The target is a tetratricopeptide repeat protein from Nostoc sp.: MQLGNTLVRQNRLSDAIATYQTALQFHPENFEIHLELAKTLEKDQKSDEAIAFYRCAIELNPDYSWLHKHLGDILAERGQINEASASYRHALQLQPRIL

The starting design is a 94-residue minibinder: SREQLDLLRIYKFTTDAKDALLEARRRARGSGRNRRRWRRILRRVQRQLADILEQVEDIEASDEDPDEAFEIIYEEMDEIEEDIEELFRELLAA

The predicted pose of the binder on its target:
């Protein structure tokens, strides 16, 4: 985990991805590893893979509002209008008290 | 469809406005100033956002042509943007 984070800060994205994937072999249900891997894949312009890991992170922590909003942003950018709207709606439902 | 694009725009706007209100509240906590007018504007924006989401539910549940309803929402979104700018402007003036 910490090594992968360091490699991302140094912009060594392929090495970071490999490190996170190895960490998932030891901790396959770790939310933070899925999240950081998804972010790194997005930086490496591998959006389809990033989306898959963001969805995995959502399954592990479905109440994390930021994930739904961020997934909505990615889906909107890709022209997936209905899925983007659904993601934003989920983000709003998770934190209605803040409104 | 055009309705789907309108809904996407409204949902994204509402999510962004929520984040802006959270940031404005975070900055106001650090100031320690009495902000009665500022809090009144904040509560108005919160009610307007809730009203927008209710209007969207009505649009999605209705068979009626939603164009006029969207126009009303867009005018409300413009008012919200102005109010959010005022919330941040008052924080800087302090």
């Amino acid at each position: 985990m910490q090594l992968g984070n360091t490699l991302v800060r140094q912009n060594r994205l392929s090495d970071a991805i490999a490190t996170y994937q190895t960490a998932l072999q030891f901790h396959p249900e770790n939310f933070e590893i899925h999240l950081e891997l998804a972010k790194t894949l997005e930086k490496d312009q591998k959006s389809d893979e990033a989306i898959a890991f963001y969805r995995c992170a959502i399954e592990l922590n479905p109440d994390y509002s930021w994930l739904h909003k961020h997934l909505g942003d990615i889906l909107a950018e890709r022209g997936q209008i209905n899925e983007a709207s659904a993601s934003y709606r989920h983000a709003l439902q998770l934190q209605p008290r803040i409104l | 469809s055009r309705e789907q694009l309108d809904l996407l725009r409204i949902y994204k706007f509402t999510t962004d406005a929520k984040d802006a209100l959270l940031e404005a509240r975070r900055r106001a906590r650090g100031s320690g100033r009495n902000r009665r007018r500022w809090r009144r504007i904040l509560r108005r924006v919160q009610r307007q956002l809730a009203d927008i989401l209710e209007q969207v539910e009505d649009i999605e549940a209705s068979d009626e042509d939603p164009d006029e309803a969207f126009e009303i929402i867009y005018e409300e979104m413009d008012e919200i943007e102005e109010d959010i700018e005022e919330l941040f402007r008052e924080l800087l003036a302090a």

The site is a helical face near the end of the target chain, plus the tail that follows it. The target's A76, I81, A84, Y88 and L92 form a largely hydrophobic strip, bordered by the charges of K69, D73 and R89, and the tail ends in I98 and L99. The binder lays its first helix along the strip, while its second helix reaches the tail and R89. All structures here are predicted, and every verdict on binding is computed from their interfaces rather than measured. Each mutant is made from the parent, the best design up to that point.

We begin with K to R at position 18 and Q to T at position 46. The binder's K18, on the first helix, rests against the target's I98, and its Q46, on the second, hydrogen-bonds to the backbone of the same residue. Predicted affinity is essentially unchanged, so the parent stays. R18 makes hydrogen bonds to the target's S65 and A91 backbone, while T46 touches I98 without the old bond, so a gain may be offsetting a loss.

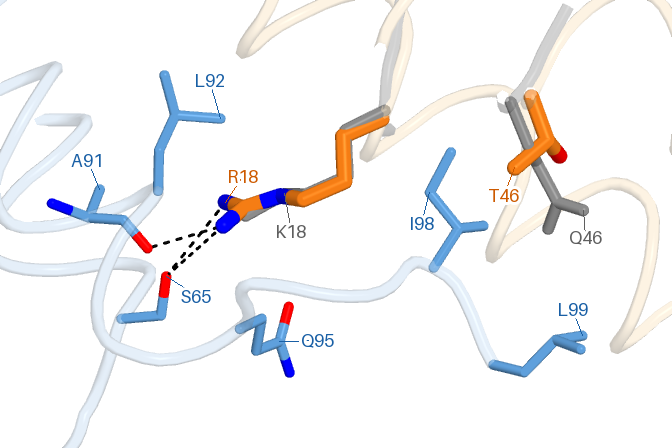
K to R at position 18 and Q to T at position 46 near the target's S65, A91 and I98, with old side chains gray, new ones orange and target residues blue. These views use one predicted model apiece and draw its polar contacts as dashes; some don't hold up in repeat predictions, and the text doesn't count them.

Next come L to M at position 7 and L to F at position 53. Both leucines are peripheral, the first grazing the target's S85 and the second its L92 and L99. This mutant scores level with the parent and is set aside. M7 remains marginal, whereas F53 reaches the target's R89, L92, Q93 and L99, added contact that brings no evident benefit.

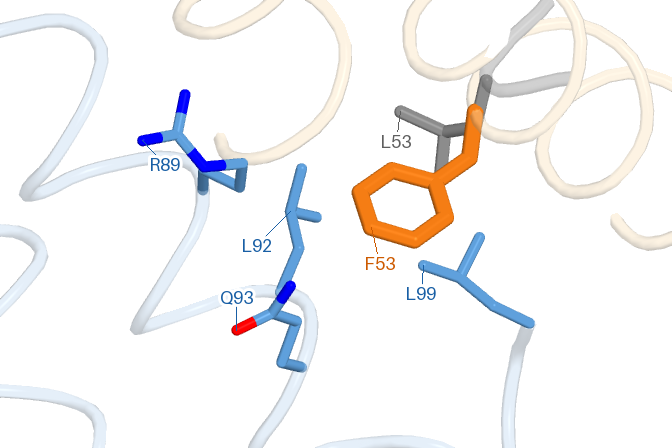
L to F at position 53, beside the target's R89, L92, Q93 and L99.

In the middle of the first helix, take Y to R at position 11 with D to N at position 16. The binder's Y11 lies across the target's S85, Y88 and R89, and its D16 forms a salt bridge with the target's K69. The pair is predicted to weaken binding greatly. No reliable complex emerges, but an arginine beside R89 and the loss of an acid beside K69 would both plausibly suit these positive charges poorly.

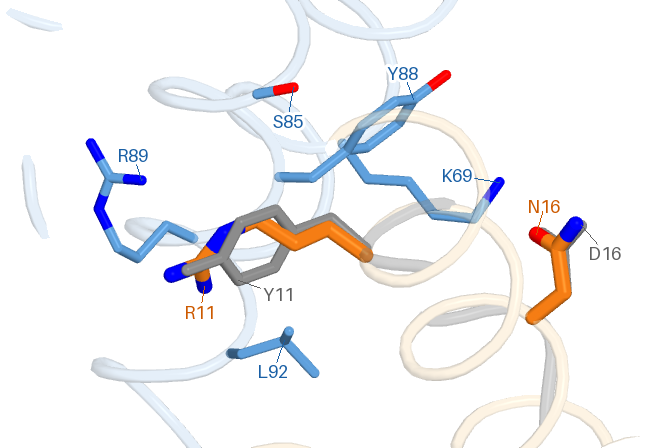
Y to R at position 11 and D to N at position 16, overlaid on the parent's pose by the target's K69, Y88 and R89.

A broader mutant has Y to S at position 11, K to R at position 12, D to E at position 19 and E to D at position 60. Alongside Y11, the binder's K12 pairs with the target's D73 and leans on Y88; D19 touches the target's K69, and E60 pairs with its R89. Predicted affinity is far lower, and the binder's placement becomes uncertain. Losing the aromatic ring is the most drastic change, though the conservative swaps could also disturb salt-bridge geometry.

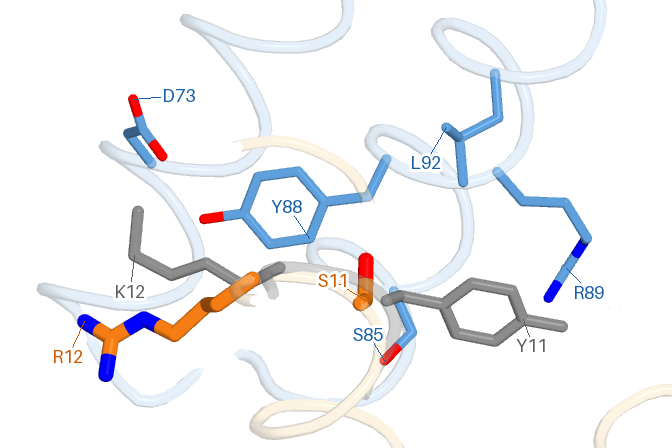
K to R at position 12 and Y to S at position 11, overlaid on the parent's pose by the target's D73, Y88 and R89.

Further along the first helix are L to H at position 22 and R to A at position 25. The leucine sits against the target's I98, which the arginine only brushes. This mutant scores above the parent and replaces it. H22 keeps the I98 contact, touches the target's P96 and hydrogen-bonds to its backbone. The binder's L42 and R43 now meet the target's L99, and L53 meets L92, although K18 leaves I98. A better fit around the tail seems likely, but neither swap is tested alone.

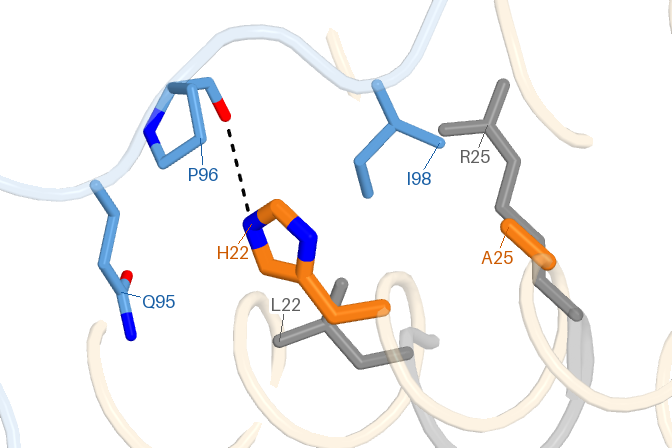
L to H at position 22 and R to A at position 25, near the target's Q95, P96 and I98.

The new parent receives Q to T at position 4, Y to M at position 11, K to F at position 12 and T to Y at position 15. Here the binder's Q4 and Y11 hydrogen-bond to the target's N82 and R89 respectively, K12 pairs with its D73, and T15 nestles among its K69, Y88 and L92. By the model, the result is much less likely to bind. There is no dependable pose to inspect; lost polar interactions and crowding at position 15 are both reasonable suspects.

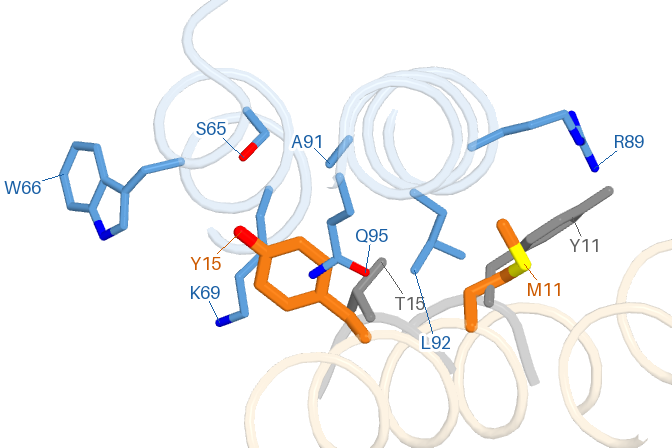
T to Y at position 15 and Y to M at position 11, among the target's W66, K69, R89 and L92.

Another mutant combines L to Q at position 5, K to L at position 12, K to R at position 18 and R to D at position 39. The binder's L5 covers the target's I81, K12 holds its D73, and K18 now lies against its L92 and Q95, while R39 has no consistent partner. It scores far below the parent, without a well-defined complex. Since R18 was tolerated earlier, I suspect the other swaps, particularly the one removing the salt bridge.

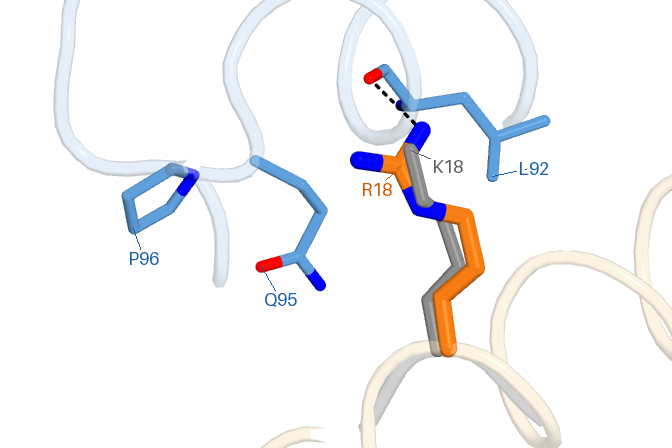
K to R at position 18, next to the target's L92, Q95 and P96.

Now consider L to D at position 8, again with K to R at position 18. The binder's L8 fills a hollow lined by the target's A76, I81, A84 and Y88, well away from the lysine's contacts with L92 and Q95. Predicted affinity drops sharply, and the model cannot settle on a placement. The likely cause is the cost of burying a carboxylate among hydrophobic side chains.

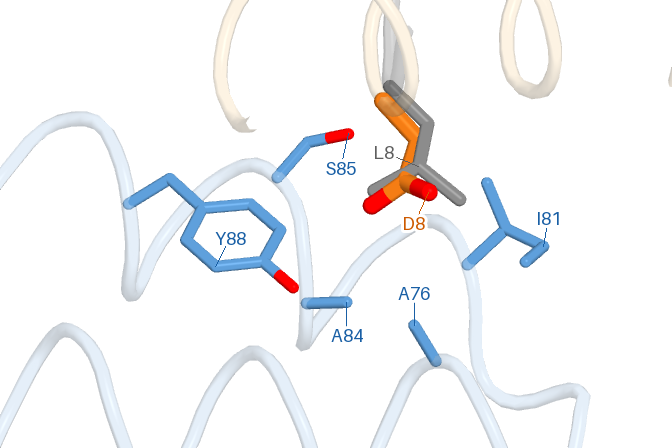
L to D at position 8, facing the target's A76, I81, A84 and Y88.

The same hollow is involved in L to V at position 8, which comes with K to Q at position 18 and A to Q at position 25. The lysine touches the target's L92 and Q95, and the alanine skims its I98. These swaps are predicted to weaken binding. V8 still meets the target's I81, A84 and Y88 and adds S85, but no longer reaches A76. Q18 trades L92 for I98, the binder's H22 loses the target's P96, and its L21 loses I98. An underfilled hollow, a looser tail or both could be responsible.

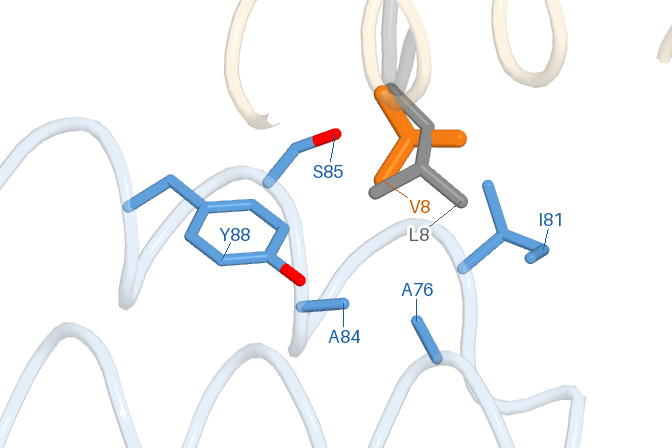
L to V at position 8, with the target's A76, I81, A84, S85 and Y88.

Near the binder's N-terminus we have Q to K at position 4 and L to M at position 7. The glutamine hydrogen-bonds to the target's N82, and the leucine hardly reaches its S85. Predicted affinity holds steady, and the parent is retained. K4 touches N82 without the hydrogen bond and M7 stays peripheral, which suggests that this bond contributes little.

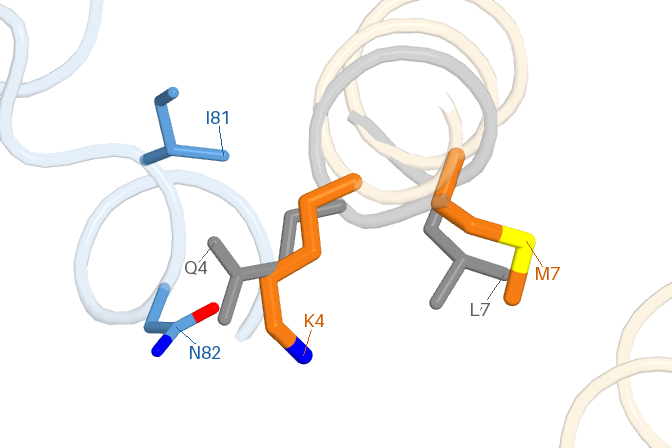
Q to K at position 4 and L to M at position 7, near the target's I81 and N82.

Then come Q to N at position 4, L to R at position 8, K to F at position 12 and L to I at position 42. The old residues engage, in order, the target's N82, its hydrophobic hollow, its D73 and Y88, and its L99. The mutant scores far below the parent and has no convincing pose. Putting a charge in the hollow while removing a salt bridge next door could explain this.

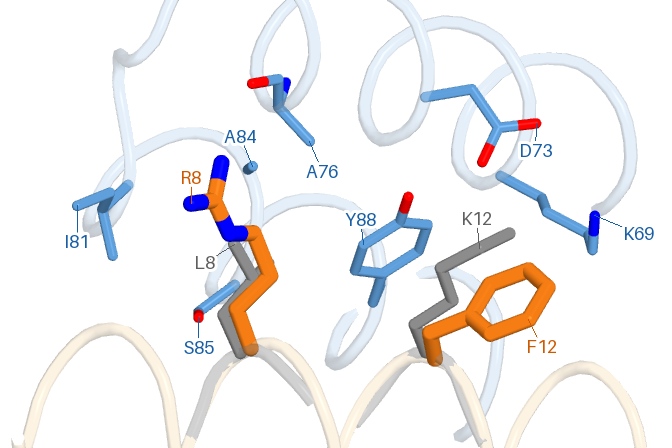
K to F at position 12 and L to R at position 8, overlaid on the parent's pose by the target's D73, A76, I81 and Y88.

A related set is L to G at position 7, L to K at position 8 and K to Y at position 12. It alters the glancing contact with the target's S85, the leucine in the hollow and the partner of the target's D73. Binding is far less likely, by the model, and the arrangement is unresolved. Buried charge and a missing salt bridge may again be at fault, and glycine could also destabilize the helix.

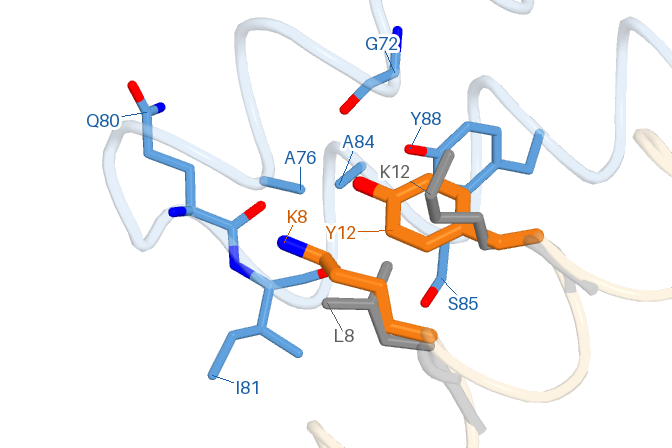
K to Y at position 12 and L to K at position 8, overlaid on the parent's pose by the target's G72, A76, I81 and Y88.

Spanning both helices are K to A at position 12, L to H at position 42 and Q to M at position 46. The lysine contacts the target's D73 and Y88, the leucine its L99, and the glutamine its I98 backbone. Predicted affinity is much lower, with no trustworthy structure to read. Losing polar anchors on both the helical face and the tail may be too much, though their shares cannot be separated.

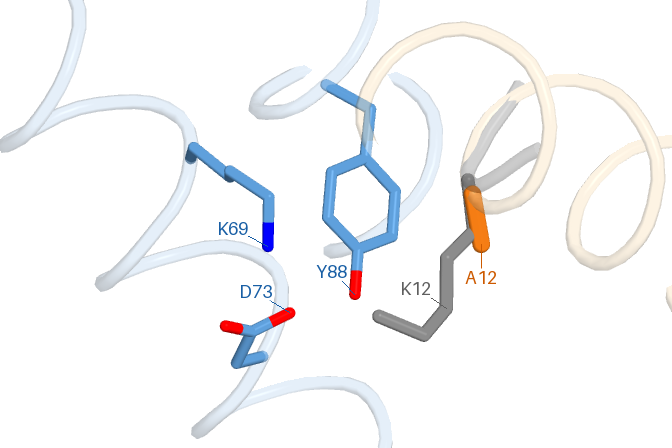
K to A at position 12, beside the target's K69, D73 and Y88.

The next mutant carries T to A at position 15, L to A at position 21 and L to A at position 42. The threonine touches the target's K69, Y88 and L92, and the leucines its I98 and L99 respectively. Together they are predicted to strengthen binding, and all are carried forward. The alanines keep those partners except Y88. Meanwhile the binder's K18 regains I98, and its Q46 adds contact with the target's R97 and a hydrogen bond to the L99 backbone. Smaller side chains may let the tail settle closer, and alanine also favors helices.

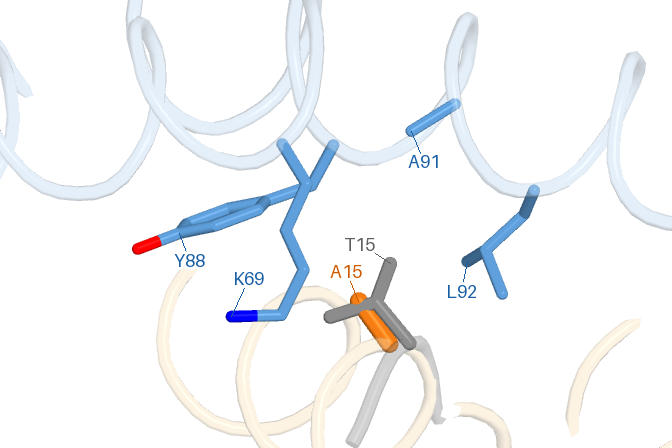
T to A at position 15, among the target's K69, Y88, A91 and L92.

Onto this parent go Q to A at position 4, L to R at position 5, V to I at position 45 and I to V at position 80. The glutamine bonds to the target's N82, the leucine covers its I81 and the valine grazes its I98; the isoleucine, on the third helix, makes no lasting target contact. Predicted affinity is higher, making this the new parent. R5 still lies on I81, while the other new residues touch the target lightly at most. The binder's A15 backbone gains a hydrogen bond to the target's Q95, and K18 bonds to the L92 and Q95 backbones, though H22 loses its bond to P96 and Q46 leaves R97. A small shift in seating may help, but the swapped residues' own contacts do not explain the gain.

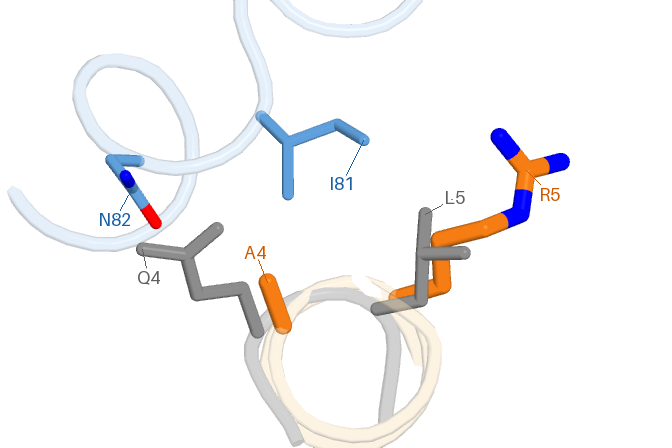
Q to A at position 4 and L to R at position 5, by the target's I81 and N82.

Now take Y to F at position 11, R to K at position 39 and Q to M at position 46. The tyrosine spans the target's S85, Y88 and R89, the arginine has come to rest on its L99, and the glutamine bonds to its I98 and L99 backbones. This mutant scores far below the parent. F11 keeps the ring's contacts, but K39 leaves the target and M46 cannot make the backbone bonds. The binder's A15 loses its bond to the target's Q95, and A21 and H22 lose I98 and P96 respectively. That points toward a loosened tail, without excluding a role for the tyrosine hydroxyl.

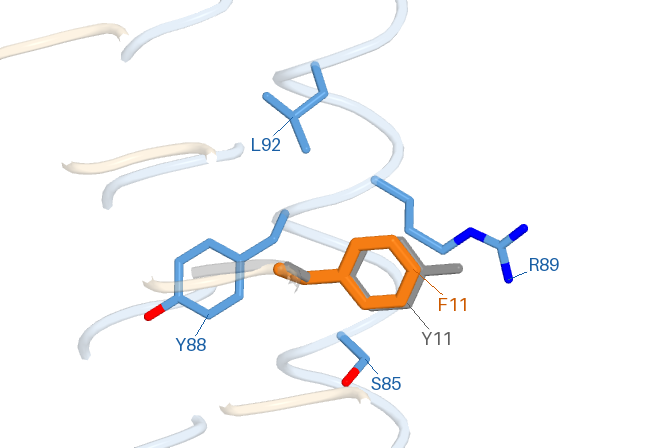
Y to F at position 11, against the target's S85, Y88, R89 and L92.

The best design overall is therefore that mutant's parent, which differs from the start by A4, R5, A15, A21, H22, A25, A42, I45 and V80. Its interface is modelled with confidence, and its predicted affinity is far higher than the starting design's.

Its sequence is: SREARDLLRIYKFTADAKDAAHEAARRARGSGRNRRRWRRIARRIQRQLADILEQVEDIEASDEDPDEAFEIIYEEMDEVEEDIEELFRELLAA

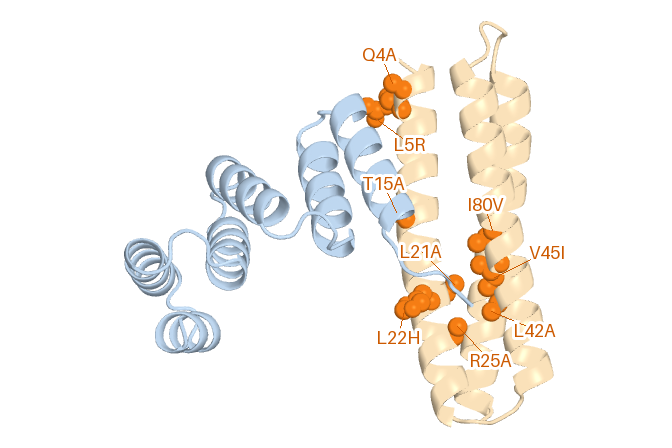
The whole final complex, with the target pale blue, the binder pale orange and side chains that differ from the start as orange spheres.

On the target's helical face, the predictions favor a binder with leucine at position 8 to fill the hollow, tyrosine at 11 across Y88 and R89, and lysine at 12 to pair with D73. Acids at binder positions 16, 19 and 60 complement the target's K69 and R89. Around the tail, they favor side chains that hydrogen-bond to exposed backbone, namely the binder's K18 and Q46, together with histidine at 22 and small residues at 15, 21 and 42. Positions 4, 7 and 53 appear more forgiving. Since the swaps always came in groups, these preferences are inferences, but the predictions argue against charging or shortening position 8, giving up the ring at 11 or the lysine at 12, and placing methionine at 46.